Side-chain replacements in a nanobody directed at a cupin domain

The target is a cupin type-2 domain-containing protein, and the sequence used may represent one domain of it. The site consists of several strands and nearby loops.

Target sequence: MLMQLNGVGVANVTFEPACRNNWHIHYGEKGGGQILLVTGGRGWYQEWGKEAQVLHAGDVVAIPVGVKHWHGAAKDSWFAHIAIEVPGENTSNEWLEPVSEEEYKKLK

Starting nanobody (VHH) sequence: EVQLVESGGGVVQPGGSLRLSCAASGFTFSKYAMYWYRQAAGIERELIASITRRRYALYVDSVKGRFTISRDNSENTMYLQMNSLRAEDTGLYYCAAFQRRDGKDTEYWGQGTLVTVSS

Here is the predicted structure of the unmutated complex.
Amino acid sequence: MLMQLNGVGVANVTFEPACRNNWHIHYGEKGGGQILLVTGGRGWYQEWGKEAQVLHAGDVVAIPVGVKHWHGAAKDSWFAHIAIEVPGENTSNEWLEPVSEEEYKKLK
Amino acid sequence: EVQLVESGGGVVQPGGSLRLSCAASGFTFSKYAMYWYRQAAGIERELIASITRRRYALYVDSVKGRFTISRDNSENTMYLQMNSLRAEDTGLYYCAAFQRRDGKDTEYWGQGTLVTVSS
């Protein structure tokens, strides 16, 4: 569910176990990007070329513009977060390839 | 009909260079992220480089600094410049295109071009 006020978009997002986004990039100028506020369950955040980072309730993730990343639920847990769209100019998203099933299964 | 046609593969000595091309037709090339995968004998196909619609180039560690991906949207063509080639780079190189539209993923693949690095 997405709500907006003065260009600030806020969504409450829930993933079923093993569900996750494709790799993607947030674009924007003079701002942009996304903030995740984890509200429950256990999930993952990973930037391309880095190790995945486990997420639990209370964790906060700042996702800069131009960074290829994904996030989603752990294979054995639901995962929920609030997403805050950081205001900026010329913002958009590019959705990329699915997260490799083989690489995903390696995550605990 | 959608086509992705790779070319430029061949036999080269270690330390040599090759330039691969992927000519695309049958879809709006500029709206797709483009990818190079490679497959060595007996091994699953692996992503090695990608280039976004905004021309952000991304590489796996094993090819960073040696390979350069680029795209020319006016010619509907993607390229892979491969320098400092090693025996481990031998394999079949595939071009792929990806778009997510209206919640659906669309994926196209070429048939591959063979690169052999041997002395």

Numbering is sequential along each chain and follows no antibody scheme. The site includes target strand residues I25, Y27 and S92 through E97, and loop residues N22, W48, K68 and P98. All structures and effects on binding are computed, not measured. Each trial modifies the best design so far, called the template, and replacements always refer to the binder.

Trial 1 makes R53Y/Y59I/F98S. In CDR2, R53 forms a salt bridge and a backbone hydrogen bond with target E94, and the Y59 backbone bonds to target W48. In CDR3, F98 rests against target L96 and E97. The variant comes out far behind in the prediction and cannot be placed reliably. Losing a charge pair and two aromatic rings may be responsible, but the effects cannot be separated.

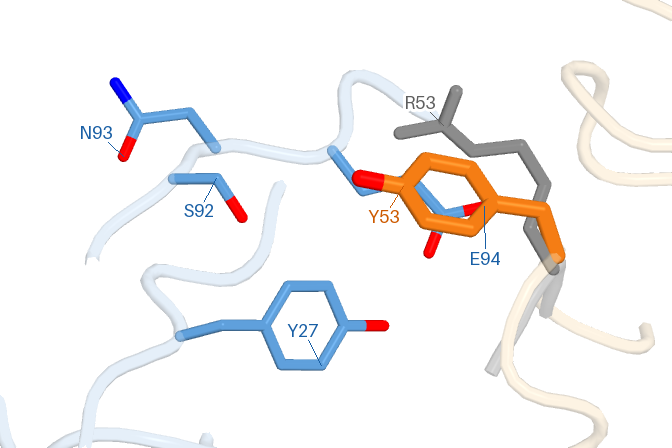
R53Y beside target Y27, S92, N93 and E94, with the old side chain gray, the new one orange and target residues blue. Dashes in these pictures mark polar contacts in a single prediction; the description keeps to bonds found in a majority of the models.

Trial 2 introduces F98Y/D105Y in CDR3, where F98 contacts target L96 and E97 and D105 only grazes target N22. Predicted binding is about unchanged, and the template stays. Y98 lies against target E97 and P98, and Y105 hydrogen bonds to target N22. These gains may be offset by lost hydrogen bonds from binder Y35 to target E97 and binder T52 to target Y27.

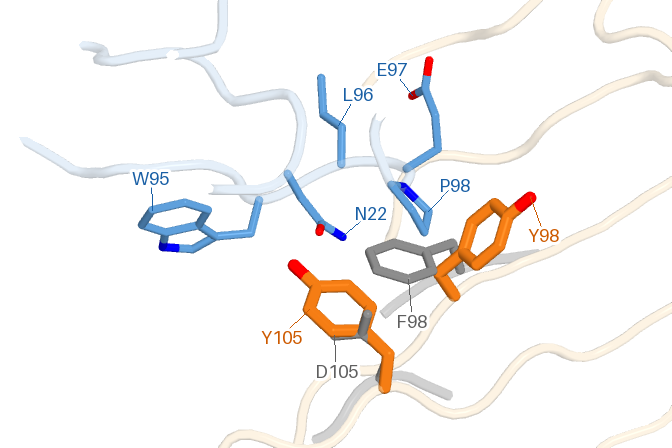
F98Y/D105Y with target N22 and W95 through P98.

Trial 3 tests A33N/T52K/Y56W. A33 in CDR1 brushes target E94 and L96. In CDR2, T52 hydrogen bonds to target Y27 and contacts L96, while Y56 lies against target Y27 and G66. This is a far poorer predicted binder, with no dependable pose. All three side chains grow, so crowding is plausible.

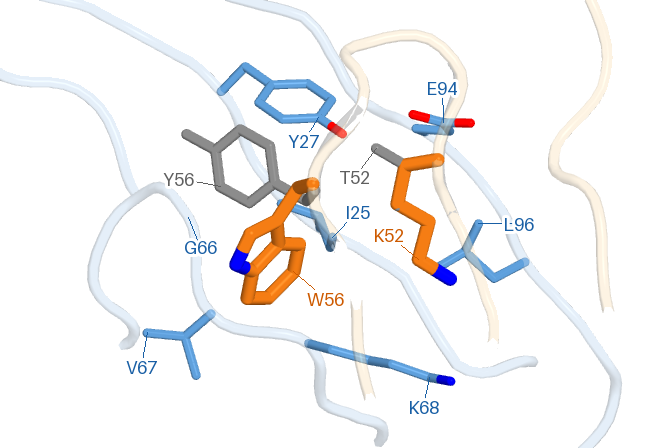
T52K/Y56W laid onto the template's pose, near target Y27, G66 and L96.

In trial 4, A33R/Y35P/T52K alters the same small residues near target L96, along with Y35 in CDR1, which hydrogen bonds to the backbone and side chain of target E97. The design falls far behind in the prediction, and its placement is uncertain. Proline may distort the binder's strand, and the long cationic side chains may not fit.

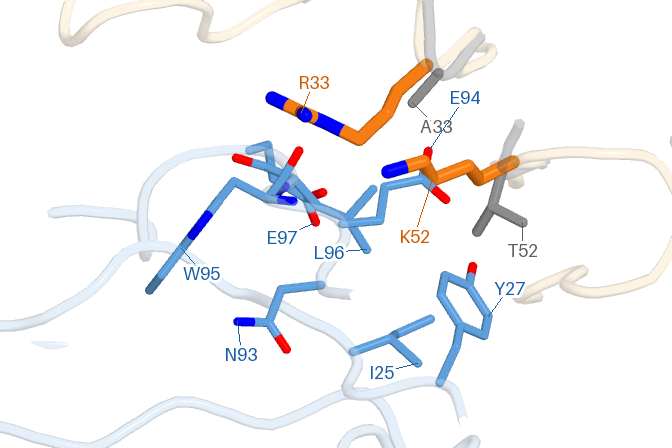
A33R/T52K laid onto the template's pose, near target Y27, E94 and L96.

Trial 5, T52N/Y56F, changes two residues that both touch target Y27. The result is a much poorer predicted binder with no reliable interface. Asparagine may fail to reproduce threonine's compact pairing of hydroxyl and methyl groups, although this trial alone cannot exclude a role for Y56F.

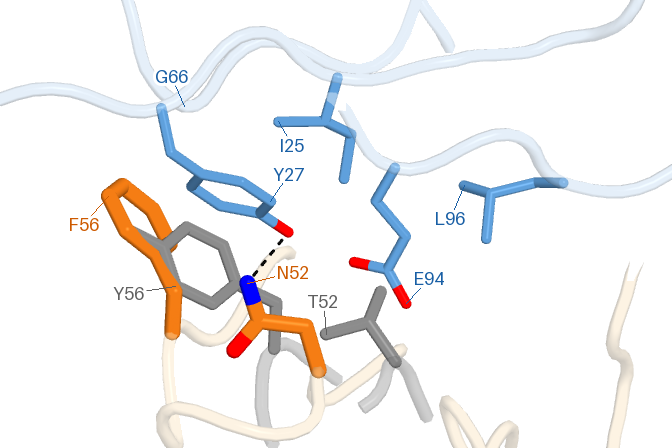
T52N/Y56F with target Y27, G66 and L96.

Trial 6 combines K31N/L58D/F98L. K31 in CDR1 has no persistent contact, L58 in CDR2 sits against target W48 and K68, and F98 meets target L96 and E97. The variant comes out far behind in the prediction, without a settled pose. A carboxylate against the target tryptophan could be costly, as could losing the ring at binder position 98.

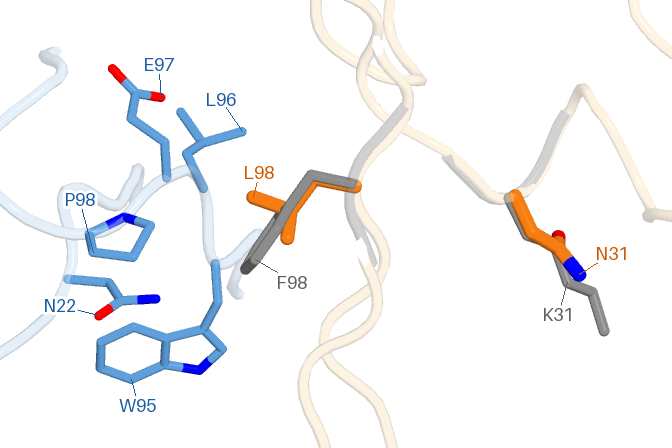
K31N/F98L laid onto the template's pose, with target W95, L96 and E97.

Trial 7 makes Y56F/L58I, where Y56 touches target Y27 and G66 and L58 touches target W48 and K68. The prediction is about level, and neither replacement is kept. F56 retains the contact with target Y27, and I58 keeps both of leucine's partners. The Y56 hydroxyl thus seems dispensable, which points toward T52N as the likelier problem in trial 5.

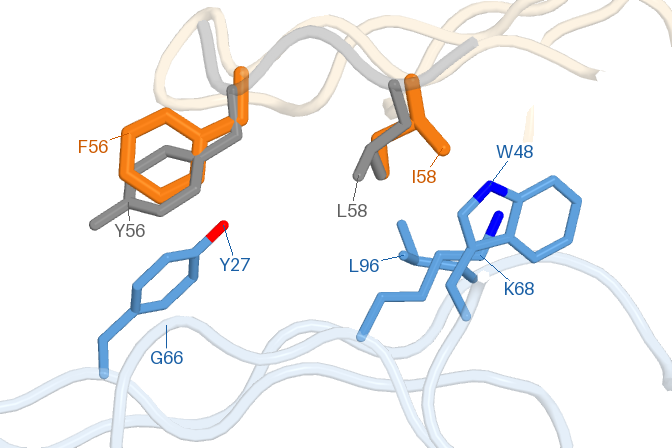
Y56F/L58I with target Y27, W48, G66 and K68.

Trial 8 introduces R54Y/Y56W/R100K. R54 in CDR2 hydrogen bonds to target S92 and, like Y56, leans on target Y27, while R100 in CDR3 lies against target W95. The design is a far poorer predicted binder and has no trustworthy pose. Two bulky new rings may crowd target Y27, but no single replacement can be blamed.

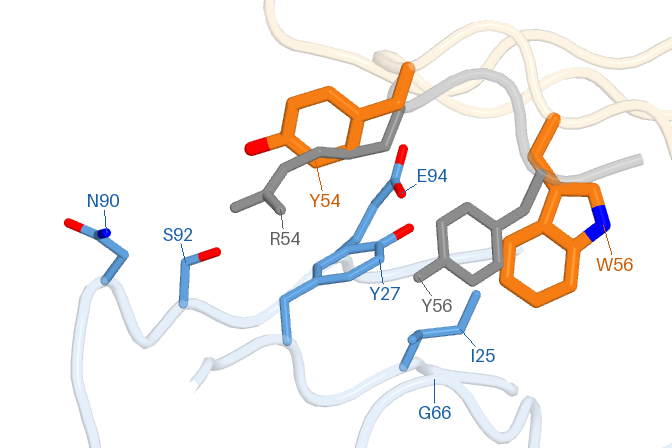
R54Y/Y56W with target Y27, G66 and S92.

Trial 9 applies L58Y/F98Y, at the leucine touching target W48 and K68 and the phenylalanine touching target L96 and E97. The pair comes out ahead in the prediction and enters the template. Y58 keeps the same partners, while Y98 hydrogen bonds to target N22 and contacts target W95 and L96. Binder framework E44 also no longer sits near the like charge of target E102. Since F98Y brought no net gain in trial 2, the ring at position 58 may matter more.

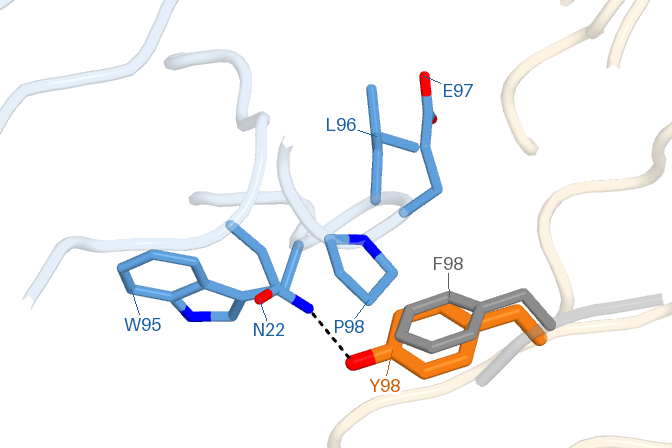
F98Y with target N22, W95, L96 and E97.

Trial 10 makes Y58F alone, removing the hydroxyl from the ring against target W48 and K68. This gives a better predicted binder, and F58 is carried forward. Its partners are unchanged, so the contacts do not explain the gain. A wholly nonpolar ring may better suit the tryptophan and the lysine's aliphatic stem.

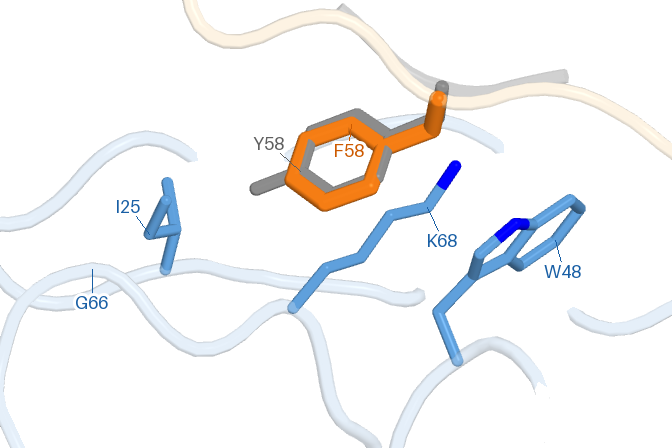
Y58F with target I25, W48, G66 and K68.

Trial 11 tests T52H/Y56F. T52 still bonds to target Y27 and touches L96, and Y56 contacts target I25, Y27 and G66. The variant lands far behind in the prediction, with no credible placement. Given the tolerance of Y56F in trial 7, a poor fit of histidine is the likelier cause.

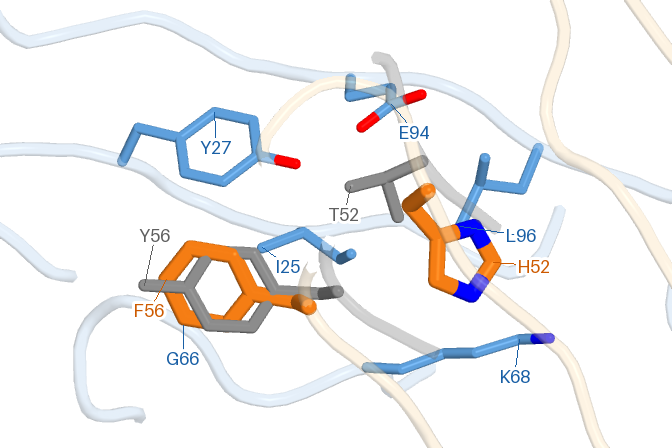
T52H/Y56F with target I25, Y27, G66 and L96.

Trial 12 isolates D105Y, at an aspartate with no lasting target contact. Predicted binding hardly moves, and the template is retained. Y105 reaches target N22, and binder A33 and R53 gain hydrogen bonds to target E94 and S92. Binder Y35 and Y98, however, lose bonds to target E97 and N22, which may cancel the benefit.

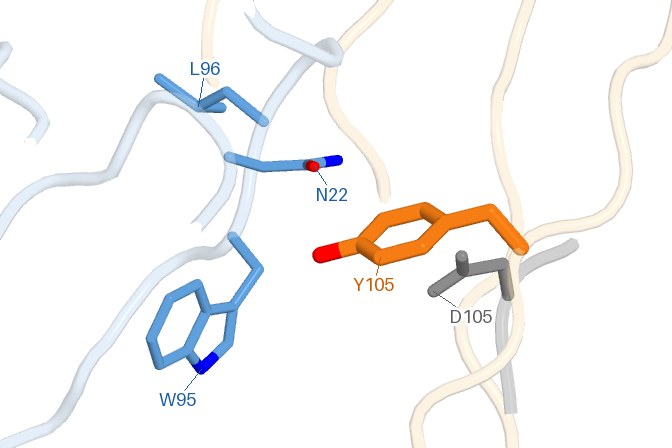
D105Y with target N22, W95 and L96.

In trial 13, Y35L replaces the tyrosine that hydrogen bonds to target E97. The variant is a poorer predicted binder. L35 still touches that glutamate, and framework L47 gains contact with target W48, but leucine's side chain cannot hydrogen bond and probably leaves the carboxylate less well satisfied.

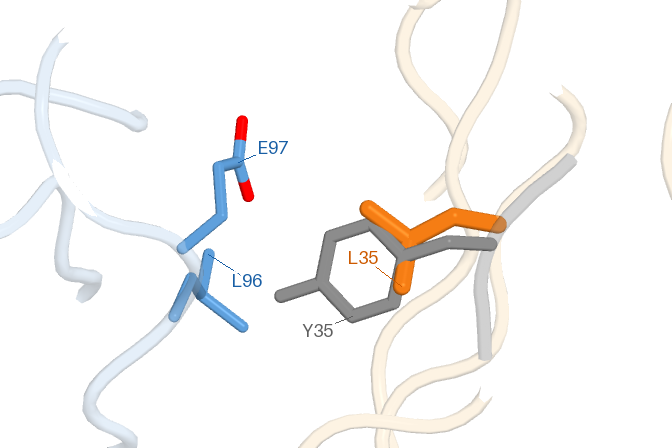
Y35L with target L96 and E97.

Trial 14 combines F58Y/D105Y/T106S. F58 sits against target W48 and K68, whereas D105 and T106 in CDR3 make no stable contact. The design roughly ties with the template in the prediction and is not adopted. Y58 adds target I25, and Y105 meets target N22 and W95, but binder Y35 and T52 lose hydrogen bonds. Gains elsewhere may balance the return of the hydroxyl disfavored in trial 10.

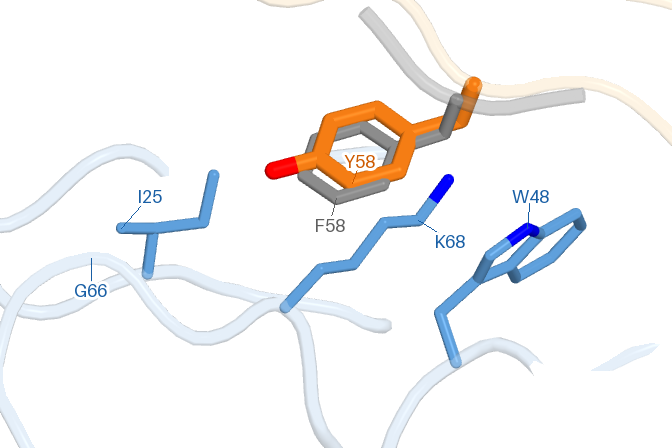
F58Y with target I25, W48, G66 and K68.

Trial 15 makes Y35H/Q99R/D105Y. Y35 bonds to target E97, while Q99 and D105 in CDR3 lack steady partners. The variant comes out ahead in the prediction and becomes the template. H35 rests against target L96 and E97, and Y105 contacts target W95 and N22, bonding to the latter's backbone. R99 has no regular contact. Binder S50 now bonds to target E97 and the A33 backbone to target E94, although T52 loses its hold on target Y27 and L96. S50 may supply the polar partner that Y35L left missing, but no replacement can be credited alone.

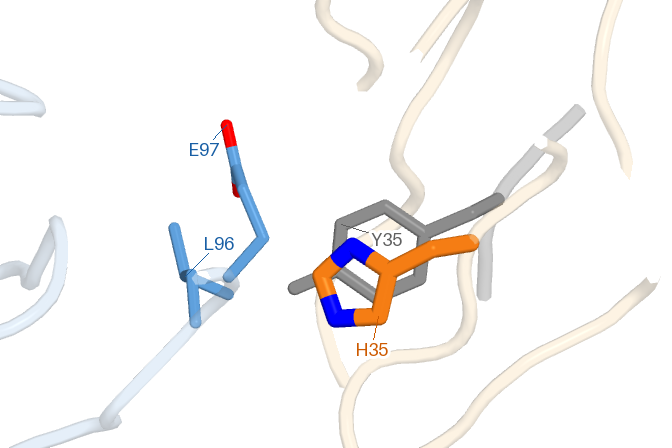
Y35H with target L96 and E97.

Trial 16 applies F58L/Y105D, restoring two starting residues. F58 contacts target I25, W48 and K68, and Y105 engages target N22 and W95. The outcome is a far poorer predicted binder. L58 reaches only target K68, D105 has no steady partner, and the hydrogen bonds from binder A33 and S50 disappear. The two rings together appear to support the wider interface.

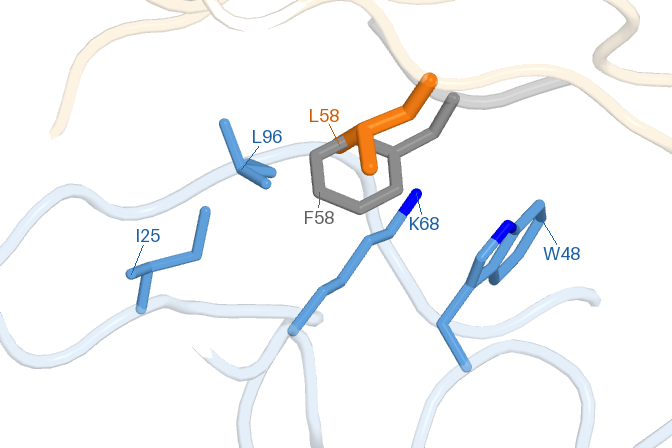
F58L with target I25, W48, K68 and L96.

Trial 17 introduces A33K/T52N/R100Y. A33 and T52 both touch target E94, the former also through a backbone hydrogen bond, and R100 lies against target W95. The design comes out far behind in the prediction, with its pose unresolved. As in earlier trials, limited room at binder positions 33 and 52 is a possible reason.

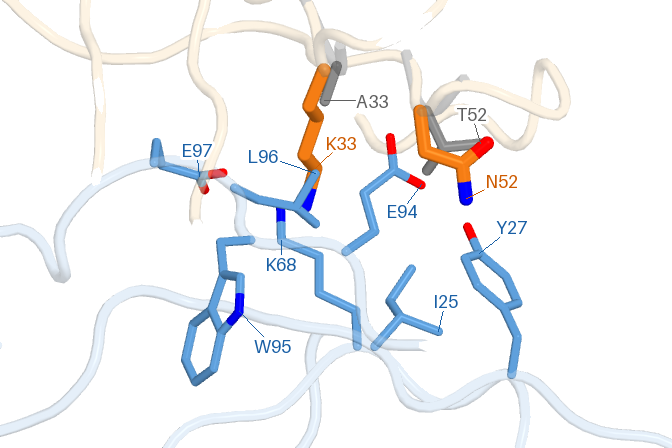
A33K/T52N laid onto the template's pose, near target Y27, E94 and L96.

The best design is that of trial 15, which carries Y35H/L58F/F98Y/Q99R/D105Y. It is a far better predicted binder than the start, and its interface is modelled with confidence.

Final sequence: EVQLVESGGGVVQPGGSLRLSCAASGFTFSKYAMHWYRQAAGIERELIASITRRRYAFYVDSVKGRFTISRDNSENTMYLQMNSLRAEDTGLYYCAAYRRRDGKYTEYWGQGTLVTVSS

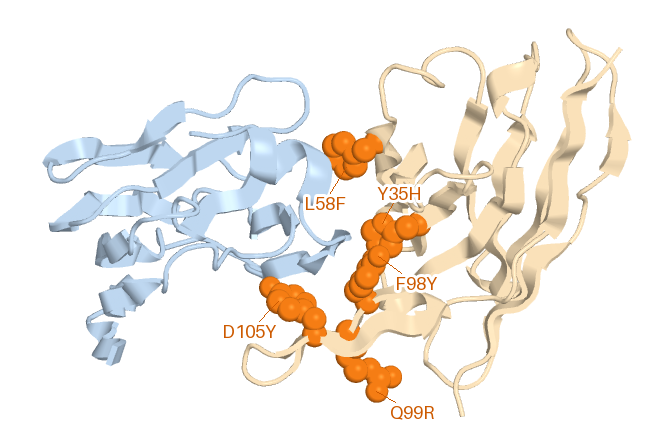
The final complex, with the target pale blue, the binder pale orange and side chains that differ from the start as orange spheres.

Against this target, the predictions favor an aromatic ring at binder position 58, facing target I25, W48 and K68, with phenylalanine preferred to tyrosine. Along target E94 through P98, the favored design has R53 for the salt bridge, R100 against the tryptophan and an aromatic residue at 98, though none of these was tested alone. Target E97 appears to want a hydrogen bond donor, either binder Y35 or S50 alongside H35. Target Y27 is covered by binder R53, R54 and a ring at 56, where tyrosine or phenylalanine seems to serve. Binder Y105 extends the interface to target N22 and W95, but is favored only in combination.

The predictions disfavor leucine at binder position 35 and the joint loss of the rings at 58 and 105. Every variant that enlarges A33 or T52, or carries P35, W56, D58 or a nonaromatic residue at 98, is a far poorer predicted binder, although each of these changes was tried only alongside others.